# Nanobody variants against a Steroidobacter acyl-CoA thioesterase

Target, an acyl-CoA thioesterase from Steroidobacter (possibly one domain of it): MSDTAPTNPTSEGVVTYVGVVHGVDCDLMGHLNTARYAAMYDSATWSMLNKLGFRWRADAPLGWVDVRNVIEYEREVPVDSAVRIVTRVKRVGEKSMTLLHELQTGDPWQRNSTFEAVLVQFDNVRRCSTRIPDEHRAEISKYL

Starting nanobody (VHH): EVQLVESGGGLVQAGGSLRLSCVASGITIGSKYMAWYRQPPGNERDWVATIYKGDTDYADSVKGRFTVSRDNAKNTLYLQMNSLEPEDTATYYCWDYWYSIWGQGTLVTVSS

This is the structural model for those sequences.
Amino acid sequence: MSDTAPTNPTSEGVVTYVGVVHGVDCDLMGHLNTARYAAMYDSATWSMLNKLGFRWRADAPLGWVDVRNVIEYEREVPVDSAVRIVTRVKRVGEKSMTLLHELQTGDPWQRNSTFEAVLVQFDNVRRCSTRIPDEHRAEISKYL
Amino acid sequence: EVQLVESGGGLVQAGGSLRLSCVASGITIGSKYMAWYRQPPGNERDWVATIYKGDTDYADSVKGRFTVSRDNAKNTLYLQMNSLEPEDTATYYCWDYWYSIWGQGTLVTVSS
């Protein structure tokens, strides 16, 4: 199937995390705890950044910083659940992009949680936001 | 293999000029986002200048004295440094945005 733009009738994302919920990940009720959701979503964000061609390097002068994070908890995730996170780009701007993550369980996969992350391209040396170069904006746009 | 190699550093008297070169291999620099940084002895790396397509930007400390440019036929990025001051003493690095790679650096020493 040929895609000349980042458009899909069903708007499927990239699988950015796959795992199983273990007892250590859960609260006393046997459900995935809030800190672990955040950790899984952080891993998904890094996976997506890598997919978009942004490689983490300790000495890189440009990187990405979170400026707004919203996690919605819609359905509990029990211990021993197989989970995945699917990520897409919701919006890309001059200096920012918004990622939308969906944590899913079950067969078929059903939504348990969403995470909206607004990331800004940041110059670590100048300590300010900076414009996303056009060729990277084009790469990001493939996942809208 | 993508590589950036800086050259043109050396010892120069205050008020003098130098032109640094950064030769790229394994990539075509074209209109890509590239930058010059410098690291003064014993200090953190500072931003010097950025070039992207036809747009350039400079740190306040070098504005008006330094000019970044490129020659696509030679696949080379340049930094023309005029009216050099002792505070410009540093190892100068070029950097490529897309691959996030640094060159090895070239030392510039400005004596008073």
């Amino acid at each position: 199937m040929s895609d000349t733009a980042p458009t899909n009738p069903t708007s499927e994302g990239v699988v950015t995390y796959v795992g199983v919920v273990h007892g250590v990940d859960c609260d006393l009720m046997g459900h995935l705890n809030t800190a672990r959701y955040a950790a899984m979503y952080d891993s998904a964000t890094w996976s997506m950044l890598n997919k978009l061609g942004f490689r983490w390097r300790a000495d890189a002068p440009l990187g990405w910083v979170d400026v707004r994070n919203v996690i919605e908890y819609e359905r509990e995730v029990p211990v021993d659940s197989a989970v995945r996170i699917v990520t897409r780009v919701k919006r890309v701007g001059e200096k920012s992009m918004t990622l939308l993550h969906e944590l899913q369980t079950g067969d078929p996969w059903q939504r348990n949680s969403t995470f909206e992350a607004v990331l800004v391209q940041f110059d670590n040396v100048r300590r300010c936001s900076t414009r996303i170069p056009d060729e990277h904006r084009a790469e990001i746009s493939k996942y809208l | 293999e993508v590589q950036l190699v800086e050259s043109g550093g050396g010892l120069v008297q205050a008020g003098g000029s130098l032109r640094l070169s950064c030769v790229a291999s394994g990539i075509t620099i074209g209109s890509k986002y590239m930058a010059w940084y410098r690291q003064p002895p014993g200090n953190e790396r500072d931003w010097v200048a950025t070039i992207y397509k036809g747009d350039t930007d400079y740190a306040d400390s070098v504005k008006g004295r330094f000019t970044v440019s490129r020659d696509n036929a030679k696949n080379t990025l340049y930094l023309q440094m005029n009216s050099l001051e002792p505070e410009d003493t540093a190892t100068y690095y070029c950097w490529d945005y897309w691959y996030s790679i640094w060159g090895q650096g070239t030392l510039v020493t400005v004596s008073s």

Residues are numbered sequentially along each chain, without an antibody scheme. Every structure and binding outcome here is computed, and nothing has been measured.

## The site

The target offers a nonpolar patch around P61, L62 and P133. It is bordered by R55, R57, R126 and R131, and by a helix carrying D134, E135, H136 and E139. The starting nanobody meets this surface with all three CDRs and with framework residues Y37, W47 and W102. Each variant is built on, and compared with, the best design so far, called the working design.

## Y97V

Binder Y97, in CDR3, packs against target L62, Q121, P133 and H136 and hydrogen-bonds to Q121 and H136. When Y97V is introduced, the predicted complex is far weaker, so tyrosine stays. No reliable binding arrangement emerges. Valine probably cannot fill the ring's space, and its side chain makes no hydrogen bonds.

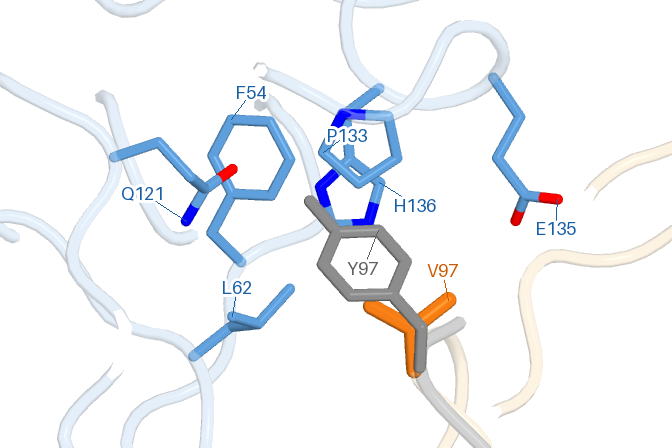
Y97V beside target L62, Q121, P133 and H136, with the old side chain gray, the new one orange and target residues blue. Each close-up shows one of several predicted models, with close polar atoms joined by dashes; the text follows the consensus of the predictions, so the two can differ.

## Y52R

Binder Y52, in CDR2, rests on target R131 and P133 and hydrogen-bonds to E135 and the D134 backbone. I'd call Y52R a predicted winner for binding, and it enters the working design.

The arginine lies against target R131 despite their like charges. Binder Y33 gains a backbone hydrogen bond with target E135, while Y97 and W98 add packing on the helix. Other contacts go, including the salt bridge from binder K53 to target D134. The gain may come from this resettling more than from arginine itself.

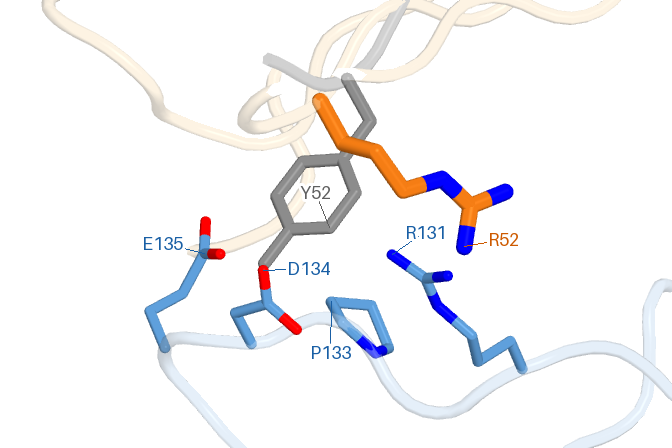
Y52R with target R131, P133, D134 and E135.

## S100V

Binder S100, in CDR3, only grazes target R57 and A60. S100V is expected to be very detrimental to binding and is dropped. The nanobody can no longer be placed with confidence. Such light contacts explain little, though a branched, nonpolar side chain may suit this polar edge poorly.

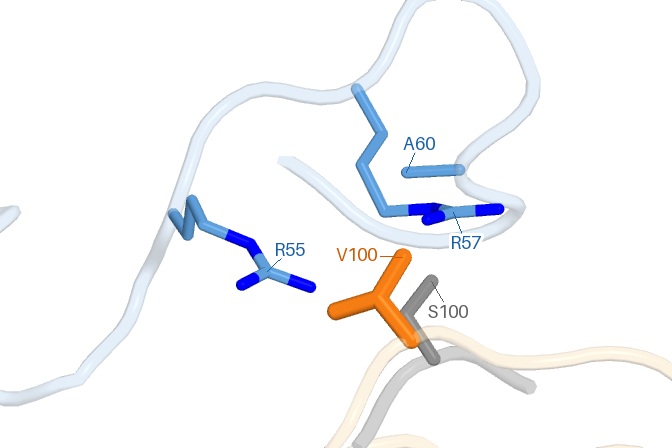
S100V with target R55, R57 and A60.

## D55T

Binder D55, in CDR2, makes marginal contact with target R131. With D55T, modelled binding comes out much weaker than for the working design, which keeps aspartate. The model finds no dependable docking. A negative charge may be useful between target R131 and binder R52, but the contact alone does not account for so large a loss.

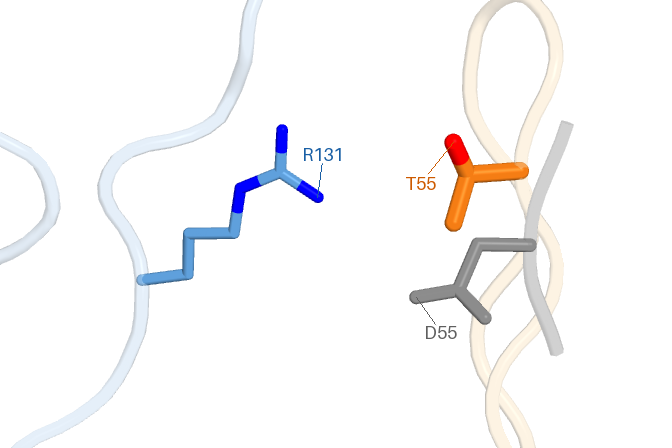
D55T with target R131.

## Y99W/S100Q

In CDR3, binder Y99 brushes target R57, and S100 brushes R57 and A60. By prediction, Y99W/S100Q probably improves binding, and both replacements are carried forward.

Q100 packs against target R57, whereas W99 has no consistent target contact, and binder W102 loses a hydrogen bond to the target D59 backbone. Glutamine's longer polar side chain plausibly reaches along the arginine, but this variant cannot separate the two replacements.

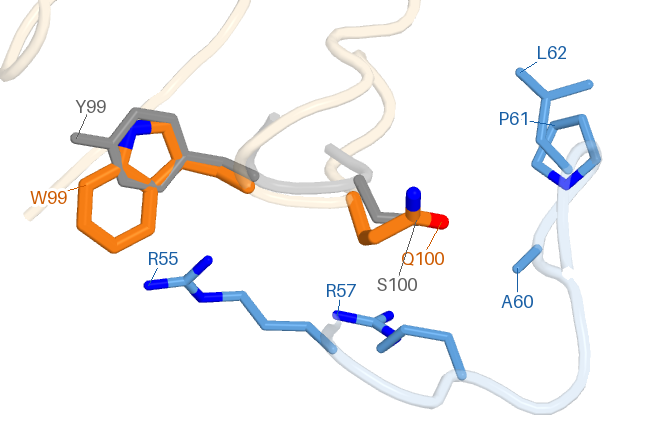
Y99W/S100Q with target R55, R57, A60, P61 and L62.

## W98Q

Binder W98, in CDR3, lies on target E135 and H136. When W98Q is introduced, computed binding declines sharply, so tryptophan remains. The glutamine scarcely reaches target R55 and E135. Binder Q100 gains a hydrogen bond to the target R55 backbone, which apparently cannot make up for losing a broad ring against the helix.

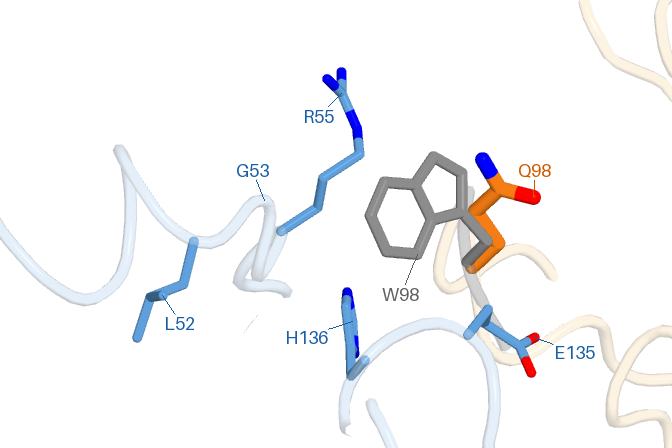
W98Q with target R55, E135 and H136.

## Y33H/W99R

Binder Y33, in CDR1, packs against target L62 and P133 and has a backbone hydrogen bond with E135. Binder W99 has no regular partner. With Y33H/W99R, the modelled complex is far weaker, and neither replacement is kept.

No trustworthy arrangement is found. Histidine may cover the nonpolar patch less well, or the added arginine may be repelled by target R55 and R57. Either or both could be responsible.

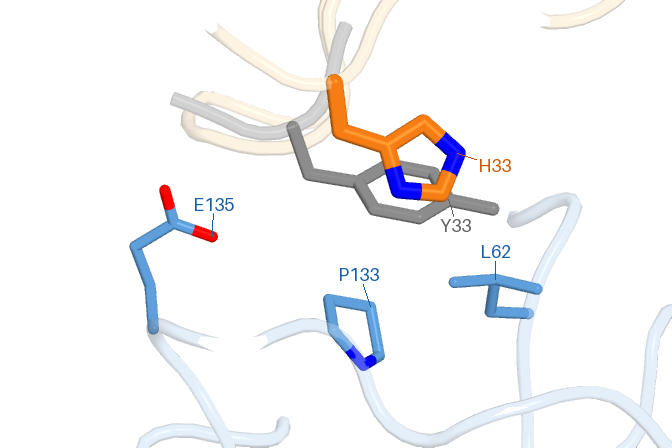
Y33H with target L62, P133 and E135.

## D57H

Binder D57, in CDR2, forms a salt bridge with target R126 in the starting design but hardly meets it in the working design. I'd call D57H a heavy loser for predicted binding, and aspartate stays. The variant's placement is uncertain. Losing a negative charge near target R126 may matter, although the faint contact is thin evidence.

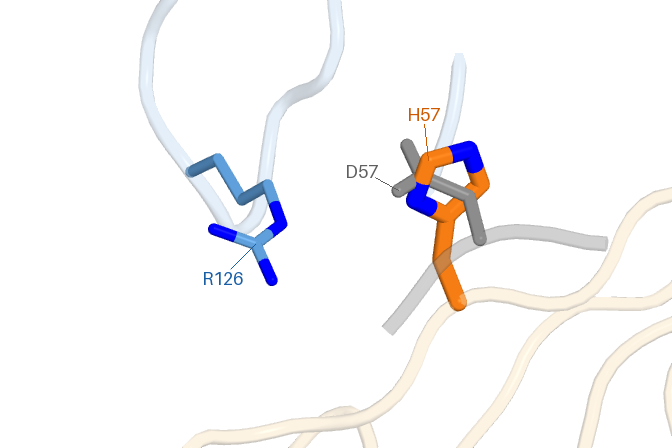
D57H with target R126.

## R52Y/Q100S

Binder R52 sits against target R131, and binder Q100 against target R57. R52Y/Q100S, which restores both starting residues, is predicted to be strongly detrimental and is not adopted.

Y52 regains its hydrogen bonds to target E135 and the D134 backbone, and the binder K53 salt bridge returns. However, S100 only skims target R55, R57 and A60, and binder Y33 loses its contacts with target L62 and E135. Looser packing could explain the loss, but this variant alone cannot assign it to either replacement.

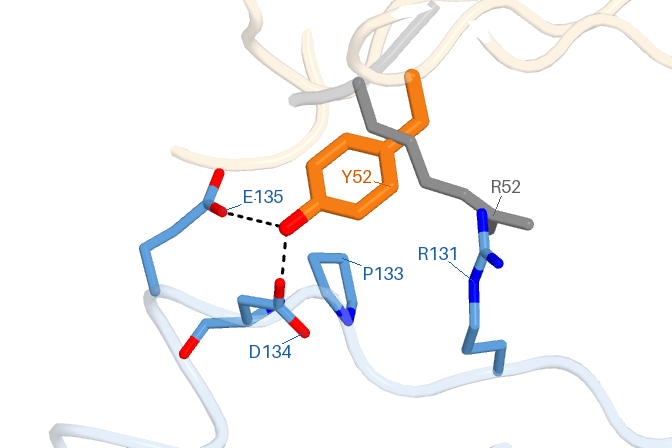
R52Y with target R131, P133, D134 and E135.

## K32N

Binder K32, in CDR1, is at the fringe of target E135. With K32N, predicted binding comes out about equal to the working design's, and lysine is retained. Asparagine touches E135 just as lightly, suggesting that this position contributes little here.

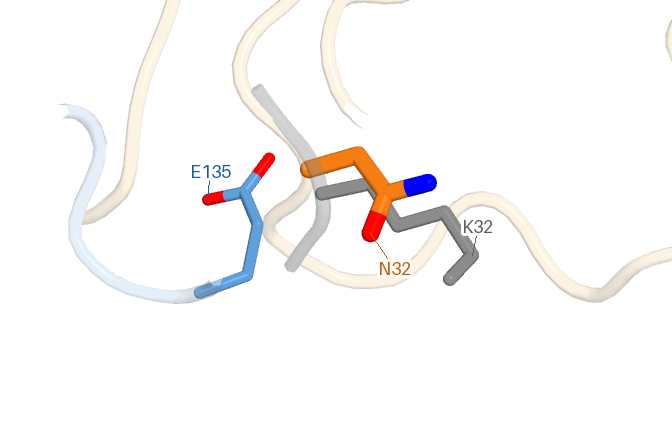
K32N with target E135.

## Y97G

Binder Y97 now packs against target F54, L62, P133, E135 and H136 and hydrogen-bonds to H136. In the models, Y97G probably impairs binding severely, and it is discarded. No convincing complex forms. Glycine would leave a gap in the middle of the interface and may also loosen CDR3.

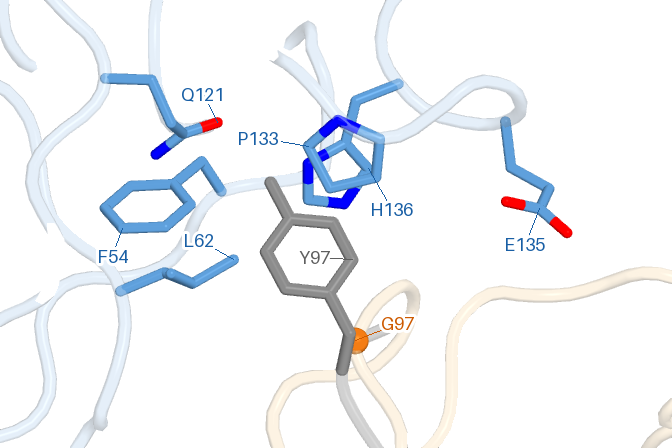
Y97G with target F54, L62, P133, E135 and H136.

## Y97I

This replacement puts a bulky aliphatic side chain where binder Y97 meets target F54, L62, P133, E135 and H136. When Y97I is introduced, expected binding falls steeply, and the working design is unchanged. The docking is again unresolved. Together with valine and glycine, this suggests that the site needs tyrosine's flat ring, its hydroxyl or both.

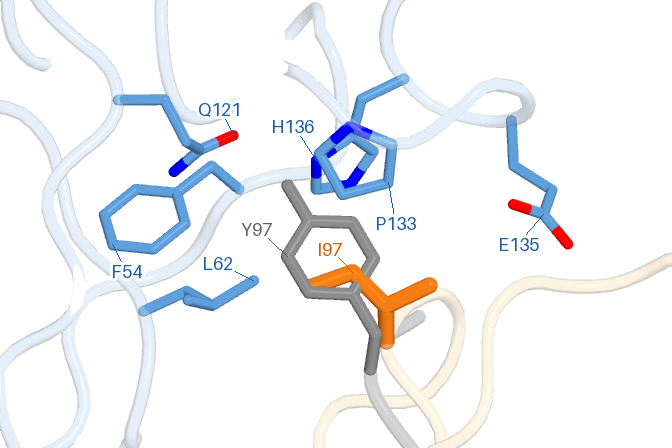
Y97I with target F54, L62, P133, E135 and H136.

## Y33W

Binder Y33 covers target L62 and P133, with its backbone bond to E135. When Y33W is introduced alone, the predicted complex is much weaker, so tyrosine stays. The model settles on no clear binding mode. The larger ring may not fit, and the histidine variant is also consistent with a need for tyrosine's particular shape.

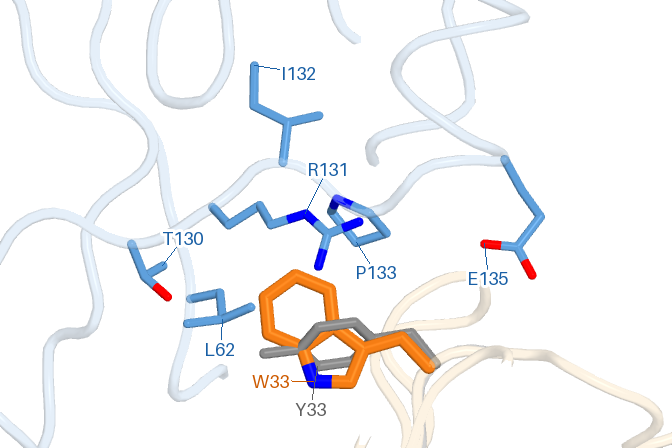
Y33W with target L62, R131, P133 and E135.

## R52Y

Binder R52, which lies against target R131, reverts to tyrosine with Q100 left in place. I'd call R52Y neutral for predicted binding, and the working design keeps arginine.

Y52 packs against target R131 and P133 and recovers its hydrogen bonds. Binder K53 pairs with target D134 and binder Y37 bonds to target D123, while Y33 loses its bond with target E135. These changes may roughly cancel, so arginine's earlier advantage seems to depend on context. This variant differs from R52Y/Q100S only at position 100, which points to Q100S as the cause of that large loss.

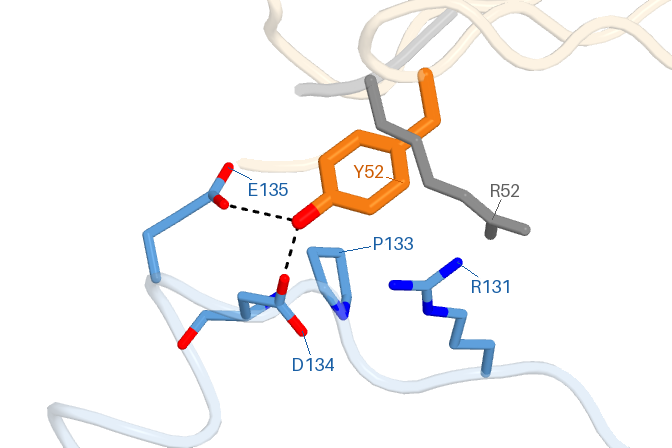
R52Y with target R131, P133, D134 and E135.

## R52E

Binder R52 holds a positive charge close to target R131. R52E is likely to be beneficial for computed binding, and it joins the working design.

E52 forms a salt bridge with target R131, packs against P133 and D134, and hydrogen-bonds to the backbone of D134 and E135. Binder K32 and K53 gain salt bridges with target E135 and D134 respectively, while binder D55 loses one with R131. A carboxylate can accept hydrogen bonds from backbone amides at the start of a helix. That and the charge pairing probably outweigh repulsion from the two acidic target side chains nearby.

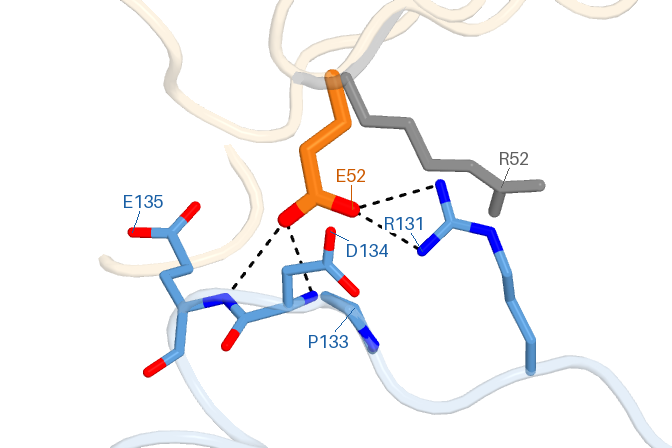
R52E with target R131, P133, D134 and E135.

## The resulting design

The best design overall carries Y52E/Y99W/S100Q. It is predicted to bind far better than the starting nanobody, with a confidently modelled interface.

Final sequence: EVQLVESGGGLVQAGGSLRLSCVASGITIGSKYMAWYRQPPGNERDWVATIEKGDTDYADSVKGRFTVSRDNAKNTLYLQMNSLEPEDTATYYCWDYWWQIWGQGTLVTVSS

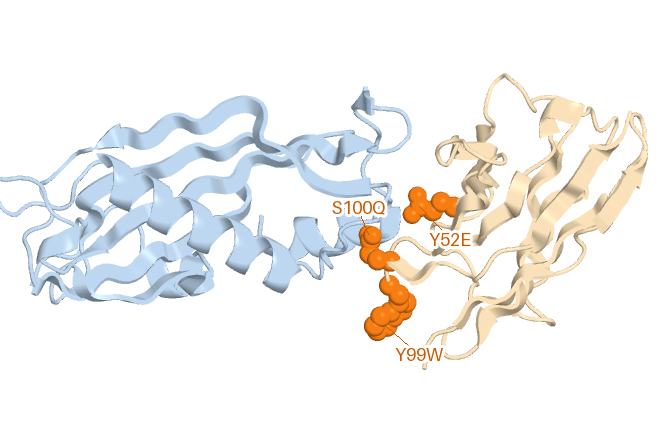
The whole final complex, with the target pale blue, the binder pale orange and side chains that differ from the start as orange spheres.

## What this target wants

The predictions favor an aromatic core: binder Y33 and Y97 over target L62 and P133, with Y97 bonded to target H136, and binder W98 along the helix. Binder Y37, W47, W95 and W102 add packing around target P61, L62, V125 and R126, but are untested.

Around that core, they favor glutamate at binder 52, facing target R131 and the start of the helix, and glutamine at binder 100, along target R57. Binder D55 and D57 are best kept acidic, though their contacts do not fully explain why. Binder W99 packs against target R55 in the final model, but has no demonstrated benefit of its own. Position 32 tolerates asparagine, at least before E52 is present.

The replacements to avoid, on these predictions, are glycine or branched aliphatic residues at binder 97, glutamine at 98, tryptophan at 33, and valine or a return to serine at 100.